The surface that the binder covers on this copper chaperone from Bacillota joins the N-terminal loop, the end of a helix and the start of the following strand. It offers a tryptophan, several lysines, a few acidic side chains and stretches of accessible backbone.

Target sequence: MKWEVSDLAREIFKVGGFFNDEHKVEIEDYLGQIDGVKKVQANLQEKTVTIDYSPSEVQSEWLAETLNSLGHDTNVLS

The starting antibody Fv: VH: EVKLLESGPGLVQPSQTLSLTCTVSGFSLTEYAVSWVRQPPGKGLEWIAAIGRSGKTYYNSALKSRLSINRDTSKSQVFLKMNSLQTEDTAIYFCTRDNMDTLRFYWGPGTMVTVSS VL: DIQMTQSPPSLSASLGDKVTITCQASQDIDDDLAWYQQKPGKAPRQLIRYVSSRMLGTPSRFSGSGSGRDFSFSISNVASEDIASYYCLQADGEPTFGAGTKLEIK

Structure prediction before any mutation:
């Protein structure tokens, strides 16, 4: 029985500058290092990054800023 | 920087009560759960107890009758007591910072507890 | 509680080999599975969370896969620094570890 689980949030970002699998790995590895991030799924075909995270630990704006700093300018789809 | 440090008596006799302390820094006990995990020499890992960020307590069901976990949030300390020690309780005892949302666990270096006459 | 059956209990590999370790849960644990490396005299080091997500500093030659009850952990291009014991951990219920796999290099 799972304990100490909070309600998680999901954001889907449409991202620029996302052309290949090397970018996918970079995005997933870097964002996945953030404390409070559960899961990162970068979709090369759709140019999206889906992030499941704890809103008590991480703000959606911080996630967007991180993507922007990696060169992947963002718009929130959800 | 997240750090955890266990401290305990080293050597104890059978039937005595084990008292362990985990001193933490780099996070608040109200933000993350802390667990205890033990490892007998040459054997595997066994989770034994946790105290959640709300102060709720969780115990390994096989050991629950002998365990008590508490904390002092102002001192950043978590305490484990285990009654009625036996030689089978000889192990390295670790404390961990647990994030069950993200499955990230940070470990202390552990402290050896030997139960022997 | 949930039992984790880890195989094999020990492995011997040559440098550069690919090795695979498995864990099977006694019930569906979704993706609530982590993998650990432990070197003698040291605390366990978490390598992987949520089946396949590498922790900071985990080399890409370490990978995980699986879902539900059946999970695999692989080391490609085995190196001498990979000599260690490896454990799975399920955290869907009361946390339980696999019994461990000791990796040795020939």

All structures here are predicted, and every statement about binding is computed from their interfaces rather than measured. Numbering runs sequentially along each chain. Binder residues are marked VH or VL, and unmarked residues belong to the target. Each candidate is made from, and compared with, the template, meaning the best design so far.

The first candidate mutates VH tyrosine 32 to lysine and VL serine 53 to tyrosine, and computed binding goes up sharply. The starting design has no reliable placement on the target. Now VH Lys32 forms a salt bridge with Glu57, while VL Tyr53 lies against Lys39 and hydrogen-bonds to the Val40 backbone. An anchor on each chain plausibly settles the orientation, though their shares cannot be separated. This candidate becomes the template.

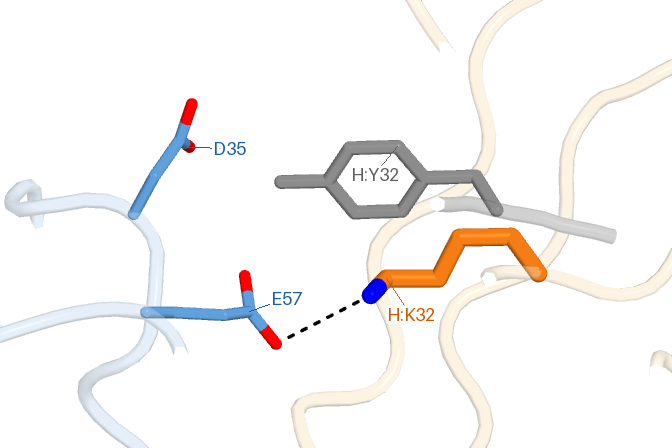
VH tyrosine 32 to lysine near Asp35 and Glu57, with the old side chain gray, the new one orange and target residues blue. Each close-up shows one of several predicted models, with close polar atoms joined by dashes; the text goes by what most predictions agree on, which may be fewer bonds.

With VH alanine 33 to glycine, VL aspartate 92 to glutamate and VL glycine 93 to serine, the modelled interaction gets stronger. VH residue 33 stops resting on Trp3 and only grazes Glu4. VL residue 92 trades a backbone hydrogen bond with Met1 for faint contact with Met1 and Lys2, and VL residue 93 still just brushes Met1. These contacts do not explain the gain. All three mutations are carried forward.

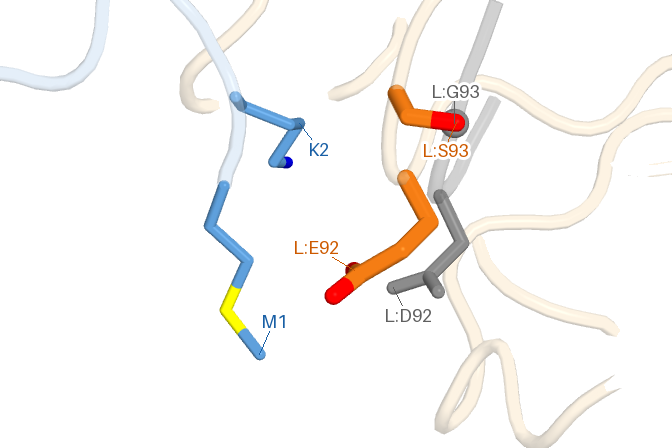
VL aspartate 92 to glutamate and VL glycine 93 to serine, beside Met1 and Lys2.

Combining VH glycine 33 to arginine, VH glycine 52 to leucine and VL tyrosine 50 to aspartate is predicted to be very damaging. The larger VH side chains reach Met1, Trp3 and Glu4. VL Asp50 pairs with Lys38 but gives up the tyrosine's hydrogen bond to Lys2 and its packing against Lys39. VH Met100 also leaves Trp3, and VL Asp31 loses its salt bridge to Lys39, suggesting that the new contacts come at the expense of the existing fit.

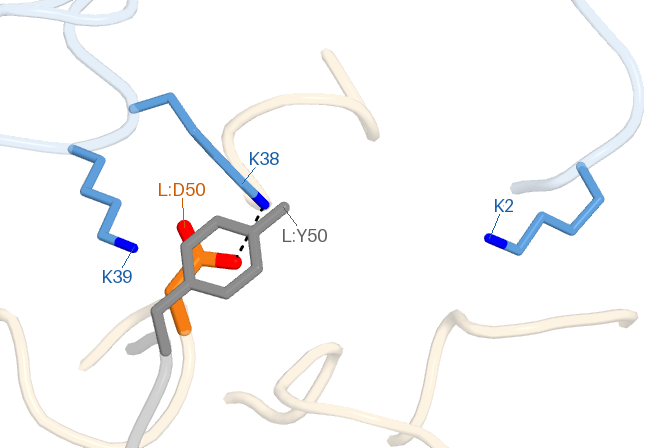
VL tyrosine 50 to aspartate, with Lys2, Lys38 and Lys39.

VH aspartate 101 to glutamine, together with VL leucine 56 to alanine, sends computed binding far down. The glutamine keeps the aspartate's contacts with Ser6 and Leu8, adding packing on Val5 and a hydrogen bond to the Ser6 backbone. VL residue 56 skims Gln33 in either form. The contacts leave the loss unexplained, and the template stands.

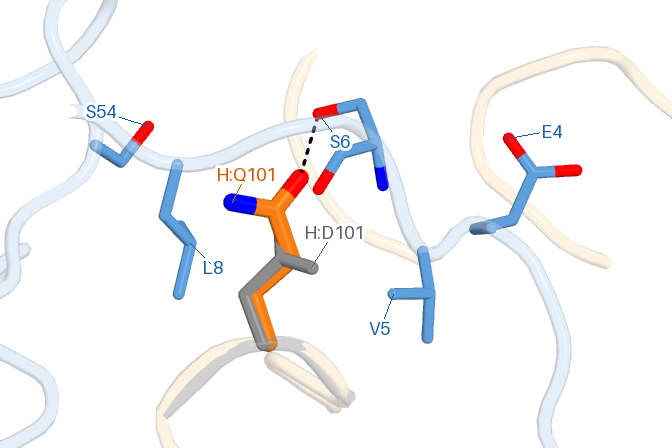
VH aspartate 101 to glutamine, near Val5, Ser6 and Leu8.

The next candidate carries VH methionine 100 to asparagine and VL tyrosine 50 to aspartate, and its modelled interaction is much weaker. No dependable complex emerges. In the template, VH Met100 spreads over Lys2, Trp3 and Glu4, while VL Tyr50 lies along Lys38 and Lys39. Short polar groups probably cover an indole ring or a lysine's hydrocarbon stem poorly, even when the charge looks complementary.

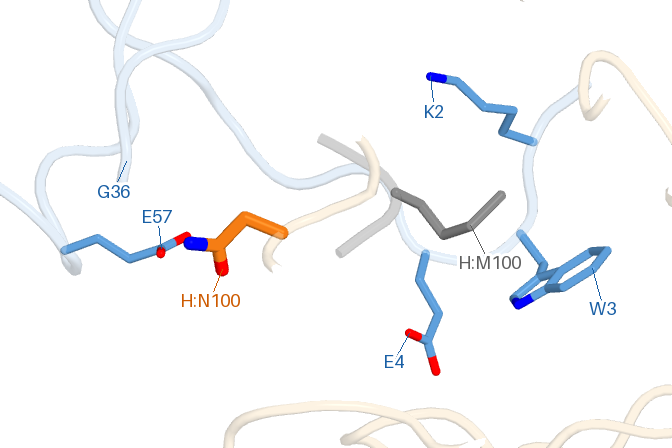
VH methionine 100 to asparagine, overlaid on the template's pose near Lys2, Trp3 and Glu4.

Mutating VH tyrosine 58 to asparagine and VH tyrosine 106 to methionine is predicted to be tolerated, with essentially no change. VH Asn58 still touches Trp3, but the hydrogen bond from VH Tyr106 to Asp35 disappears, as does the contact of VH Trp47 with Trp3. Gains elsewhere, including a salt bridge from VL Glu92 to Lys2, may compensate. Neither mutation is kept.

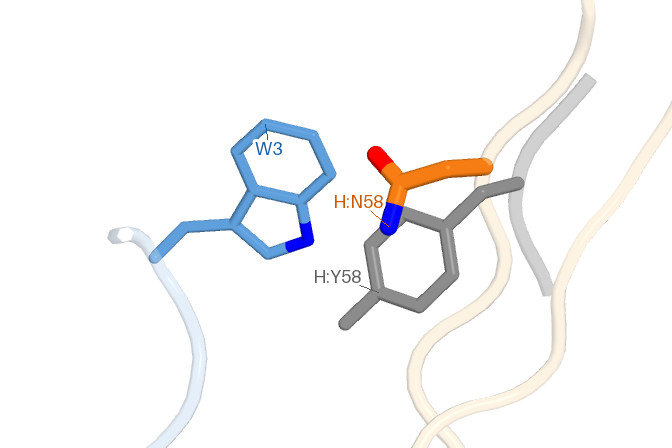
VH tyrosine 58 to asparagine, next to Trp3.

After VH isoleucine 51 to arginine, VL arginine 49 to tyrosine and VL glutamate 92 to aspartate, computed binding falls steeply, and the Fv cannot be placed with confidence. VL Arg49, although a framework residue, hydrogen-bonds to the backbone of Gly32, Val37 and Lys38, a network that one tyrosine hydroxyl is unlikely to reproduce. VH Ile51 makes no lasting target contact, but a charge there might disturb its own loop.

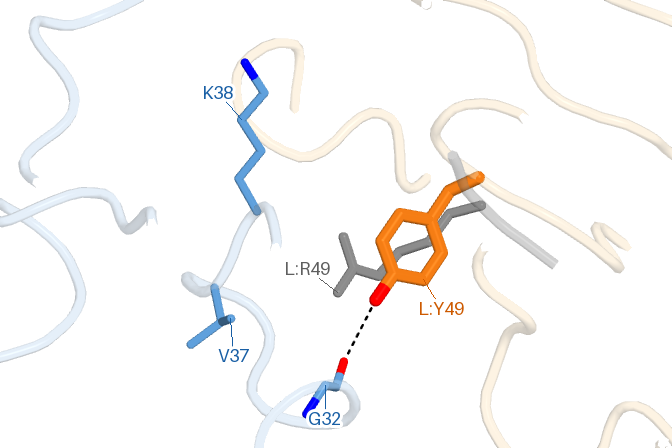
VL arginine 49 to tyrosine, with Gly32, Val37 and Lys38.

A candidate with VL tyrosine 53 to arginine and VL glutamate 92 to tyrosine has a far weaker modelled interaction and no settled orientation. VL Tyr53 holds Lys39 and the Val40 backbone in the template, and arginine would bring positive charge beside that lysine. Repulsion is a reasonable inference, although VL residue 92, previously just within reach of Met1 and Lys2, also loses its charge and gains bulk.

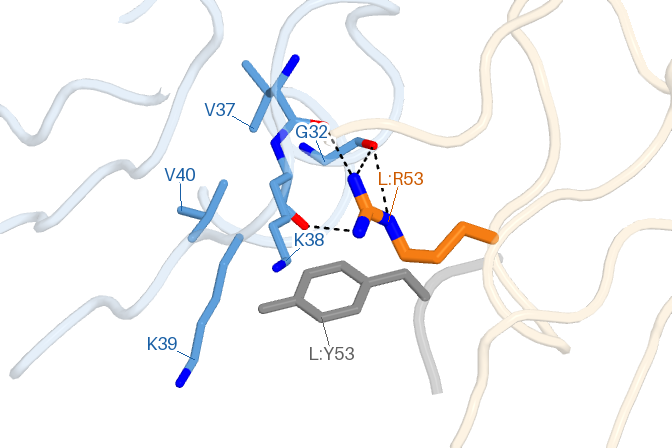
VL tyrosine 53 to arginine, near Lys38, Lys39 and Val40.

Together, VH leucine 103 to phenylalanine, VL aspartate 31 to tyrosine and VL arginine 49 to aspartate are predicted to be severely damaging. The placement again becomes uncertain. Tyrosine cannot keep the salt bridge of VL Asp31 with Lys39, and a carboxylate cannot donate the hydrogen bonds that VL Arg49 gives to the target backbone. VH Leu103 only grazes Lys2, but any of the three mutations could contribute.

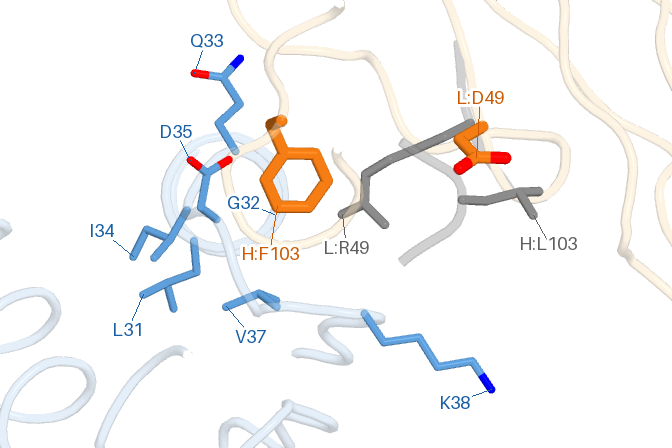
VL arginine 49 to aspartate and VH leucine 103 to phenylalanine, overlaid on the template's pose near Gly32, Asp35, Val37 and Lys38.

Pairing VH aspartate 101 to isoleucine with VL arginine 54 to histidine lowers computed binding greatly. The isoleucine abandons Ser6 and Leu8 for the target's Ser54 and has no side-chain group for hydrogen bonding. The histidine loses the arginine's salt bridge with Asp29 and merely brushes Gln33. VH Arg104 also loses its bridge to Asp35, so the cost probably lies in several broken polar links.

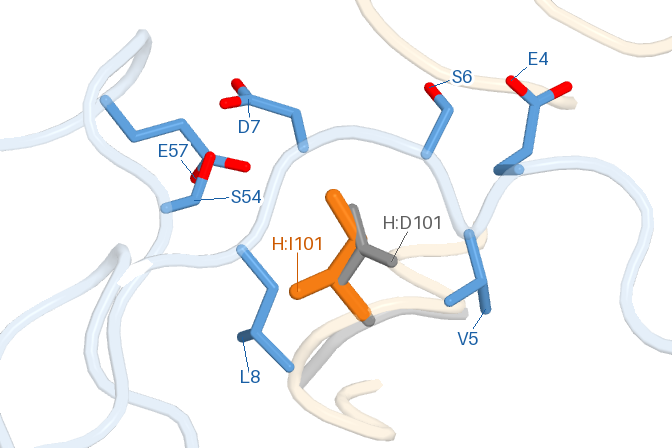
VH aspartate 101 to isoleucine, with target residues Ser6, Leu8 and Ser54.

With VL aspartate 31 to histidine and VL tyrosine 50 to serine, the modelled interaction gets much weaker. Neither new residue stays in touch with the target, whereas the old pair engages Lys2, Lys38 and Lys39. A new salt bridge from VL Glu92 to Lys2 apparently cannot replace that combination of charge pairing and aromatic cover.

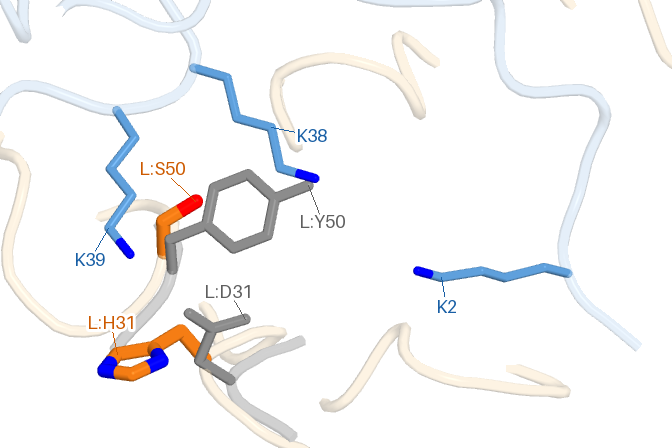
VL tyrosine 50 to serine and VL aspartate 31 to histidine, around Lys2, Lys38 and Lys39.

The combination of VH asparagine 99 to aspartate and VL proline 95 to valine is predicted to be advantageous. VH residue 99 exchanges a hydrogen bond to Glu57 for a like charge close to it, and VL Asp32 loses a salt bridge with Lys2. Valine, like proline, rests on Trp3. It might fit the ring better, but the contacts do not account for the improvement. Both mutations enter the template.

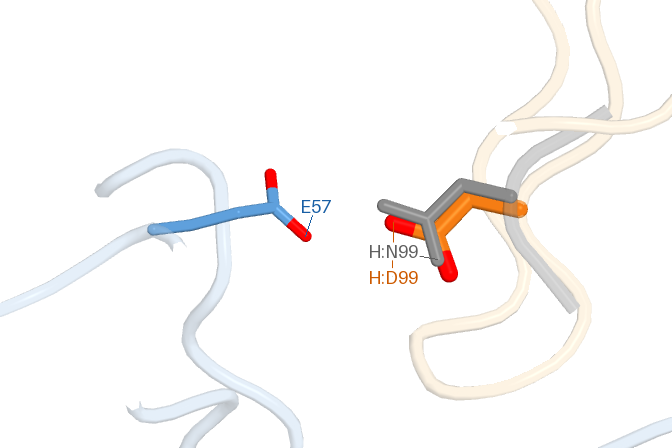
VH asparagine 99 to aspartate, beside Glu57.

Mutating VH serine 54 to alanine, VH arginine 104 to leucine and VL tyrosine 50 to phenylalanine drives computed binding far down, leaving no trustworthy complex. Each mutation removes a polar group. In the template, VH Ser54 hydrogen-bonds to Glu4, while VH Arg104 pairs with Asp35 and bonds to the backbone of Gly32, Ile34 and Val37. Losing that arginine network is a likely cause, though it is not tested alone.

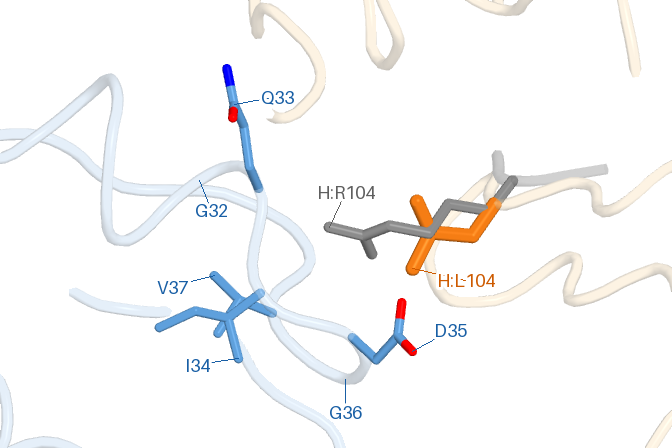
VH arginine 104 to leucine, along the target segment from Gly32 to Val37.

With VH tyrosine 58 to phenylalanine and VL arginine 54 to lysine, computed binding goes down. Phenylalanine preserves the packing against Met1 and Trp3, and lysine preserves the salt bridge with Asp29. What disappears is the hydrogen bonding of VH Tyr58 to the backbone of Lys2 and Glu4. This suggests value in a polar group there, consistent with the asparagine tolerated earlier, though the lysine may share responsibility.

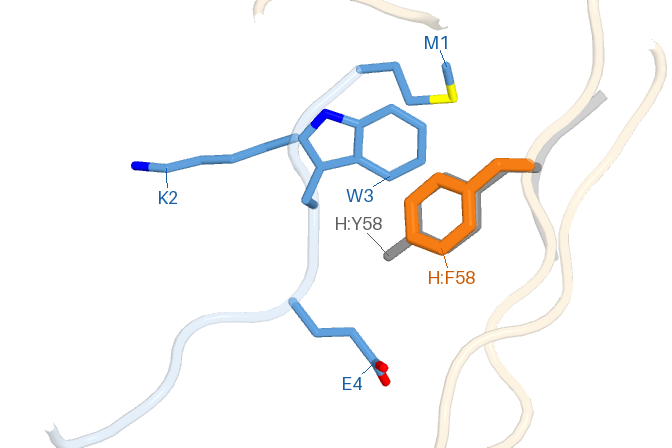
VH tyrosine 58 to phenylalanine, with Met1, Lys2, Trp3 and Glu4.

VH glycine 52 to leucine plus VH tyrosine 58 to tryptophan makes the modelled interaction far weaker. Leucine presses on Trp3 and Glu4, where glycine scarcely reaches Glu4. VH Trp58 retains only Met1, losing Trp3 and the backbone hydrogen bonds, and VH Asp99 now also approaches the like charge of Asp35. Crowding around the target's N-terminus is plausible, and would fit the earlier candidate containing VH Leu52.

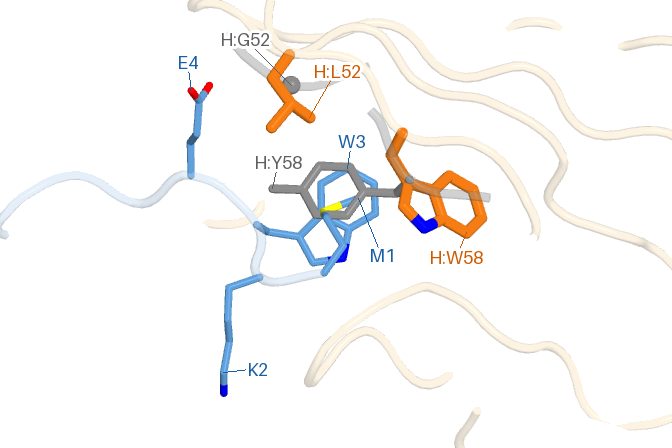
VH tyrosine 58 to tryptophan and VH glycine 52 to leucine, against Met1 through Glu4.

The best design overall carries VH Lys32, VH Gly33, VH Asp99, VL Tyr53, VL Glu92, VL Ser93 and VL Val95. Its interface is confidently predicted, and its computed binding is far above that of the start.

Its sequence: VH: EVKLLESGPGLVQPSQTLSLTCTVSGFSLTEKGVSWVRQPPGKGLEWIAAIGRSGKTYYNSALKSRLSINRDTSKSQVFLKMNSLQTEDTAIYFCTRDDMDTLRFYWGPGTMVTVSS VL: DIQMTQSPPSLSASLGDKVTITCQASQDIDDDLAWYQQKPGKAPRQLIRYVSYRMLGTPSRFSGSGSGRDFSFSISNVASEDIASYYCLQAESEVTFGAGTKLEIK

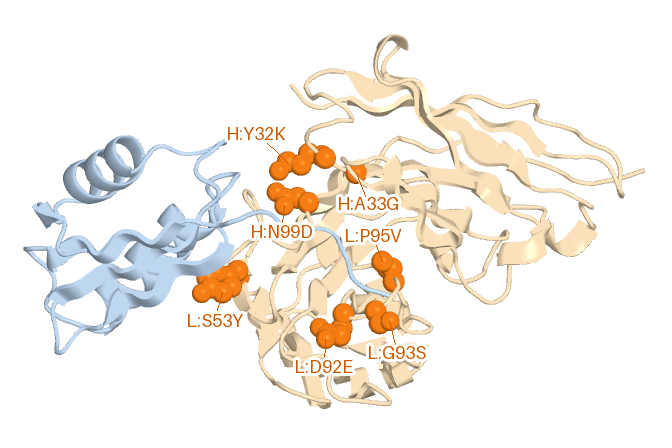
The final complex, with the target pale blue, the binder pale orange and side chains that differ from the start as orange spheres.

The predictions favor a binder that surrounds Trp3 with nonpolar surface, supplied by VH Trp47, VH Tyr58, VH Met100 and VL Val95, while VH Ser54, VH Tyr58 and VH Asp101 hydrogen-bond along the same N-terminal loop. At Lys38 and Lys39 they favor the aromatic rings of VL Tyr50 and VL Tyr53, with the acidic VL Asp31 alongside. The backbone from Gly32 to Lys38 suits long hydrogen-bond donors, VL Arg49 and VH Arg104, and the acids Asp29, Asp35 and Glu57 find positive partners in VL Arg54, VH Arg104 and VH Lys32.

The predictions disfavor candidates that add bulk at VH positions 33 and 52, shrink VL Tyr50, replace VH Asp101 or remove the arginines that hold the backbone. Because the mutations come in groups, each preference is an inference. Across them, a new contact seldom appears to repay the loss of an established one.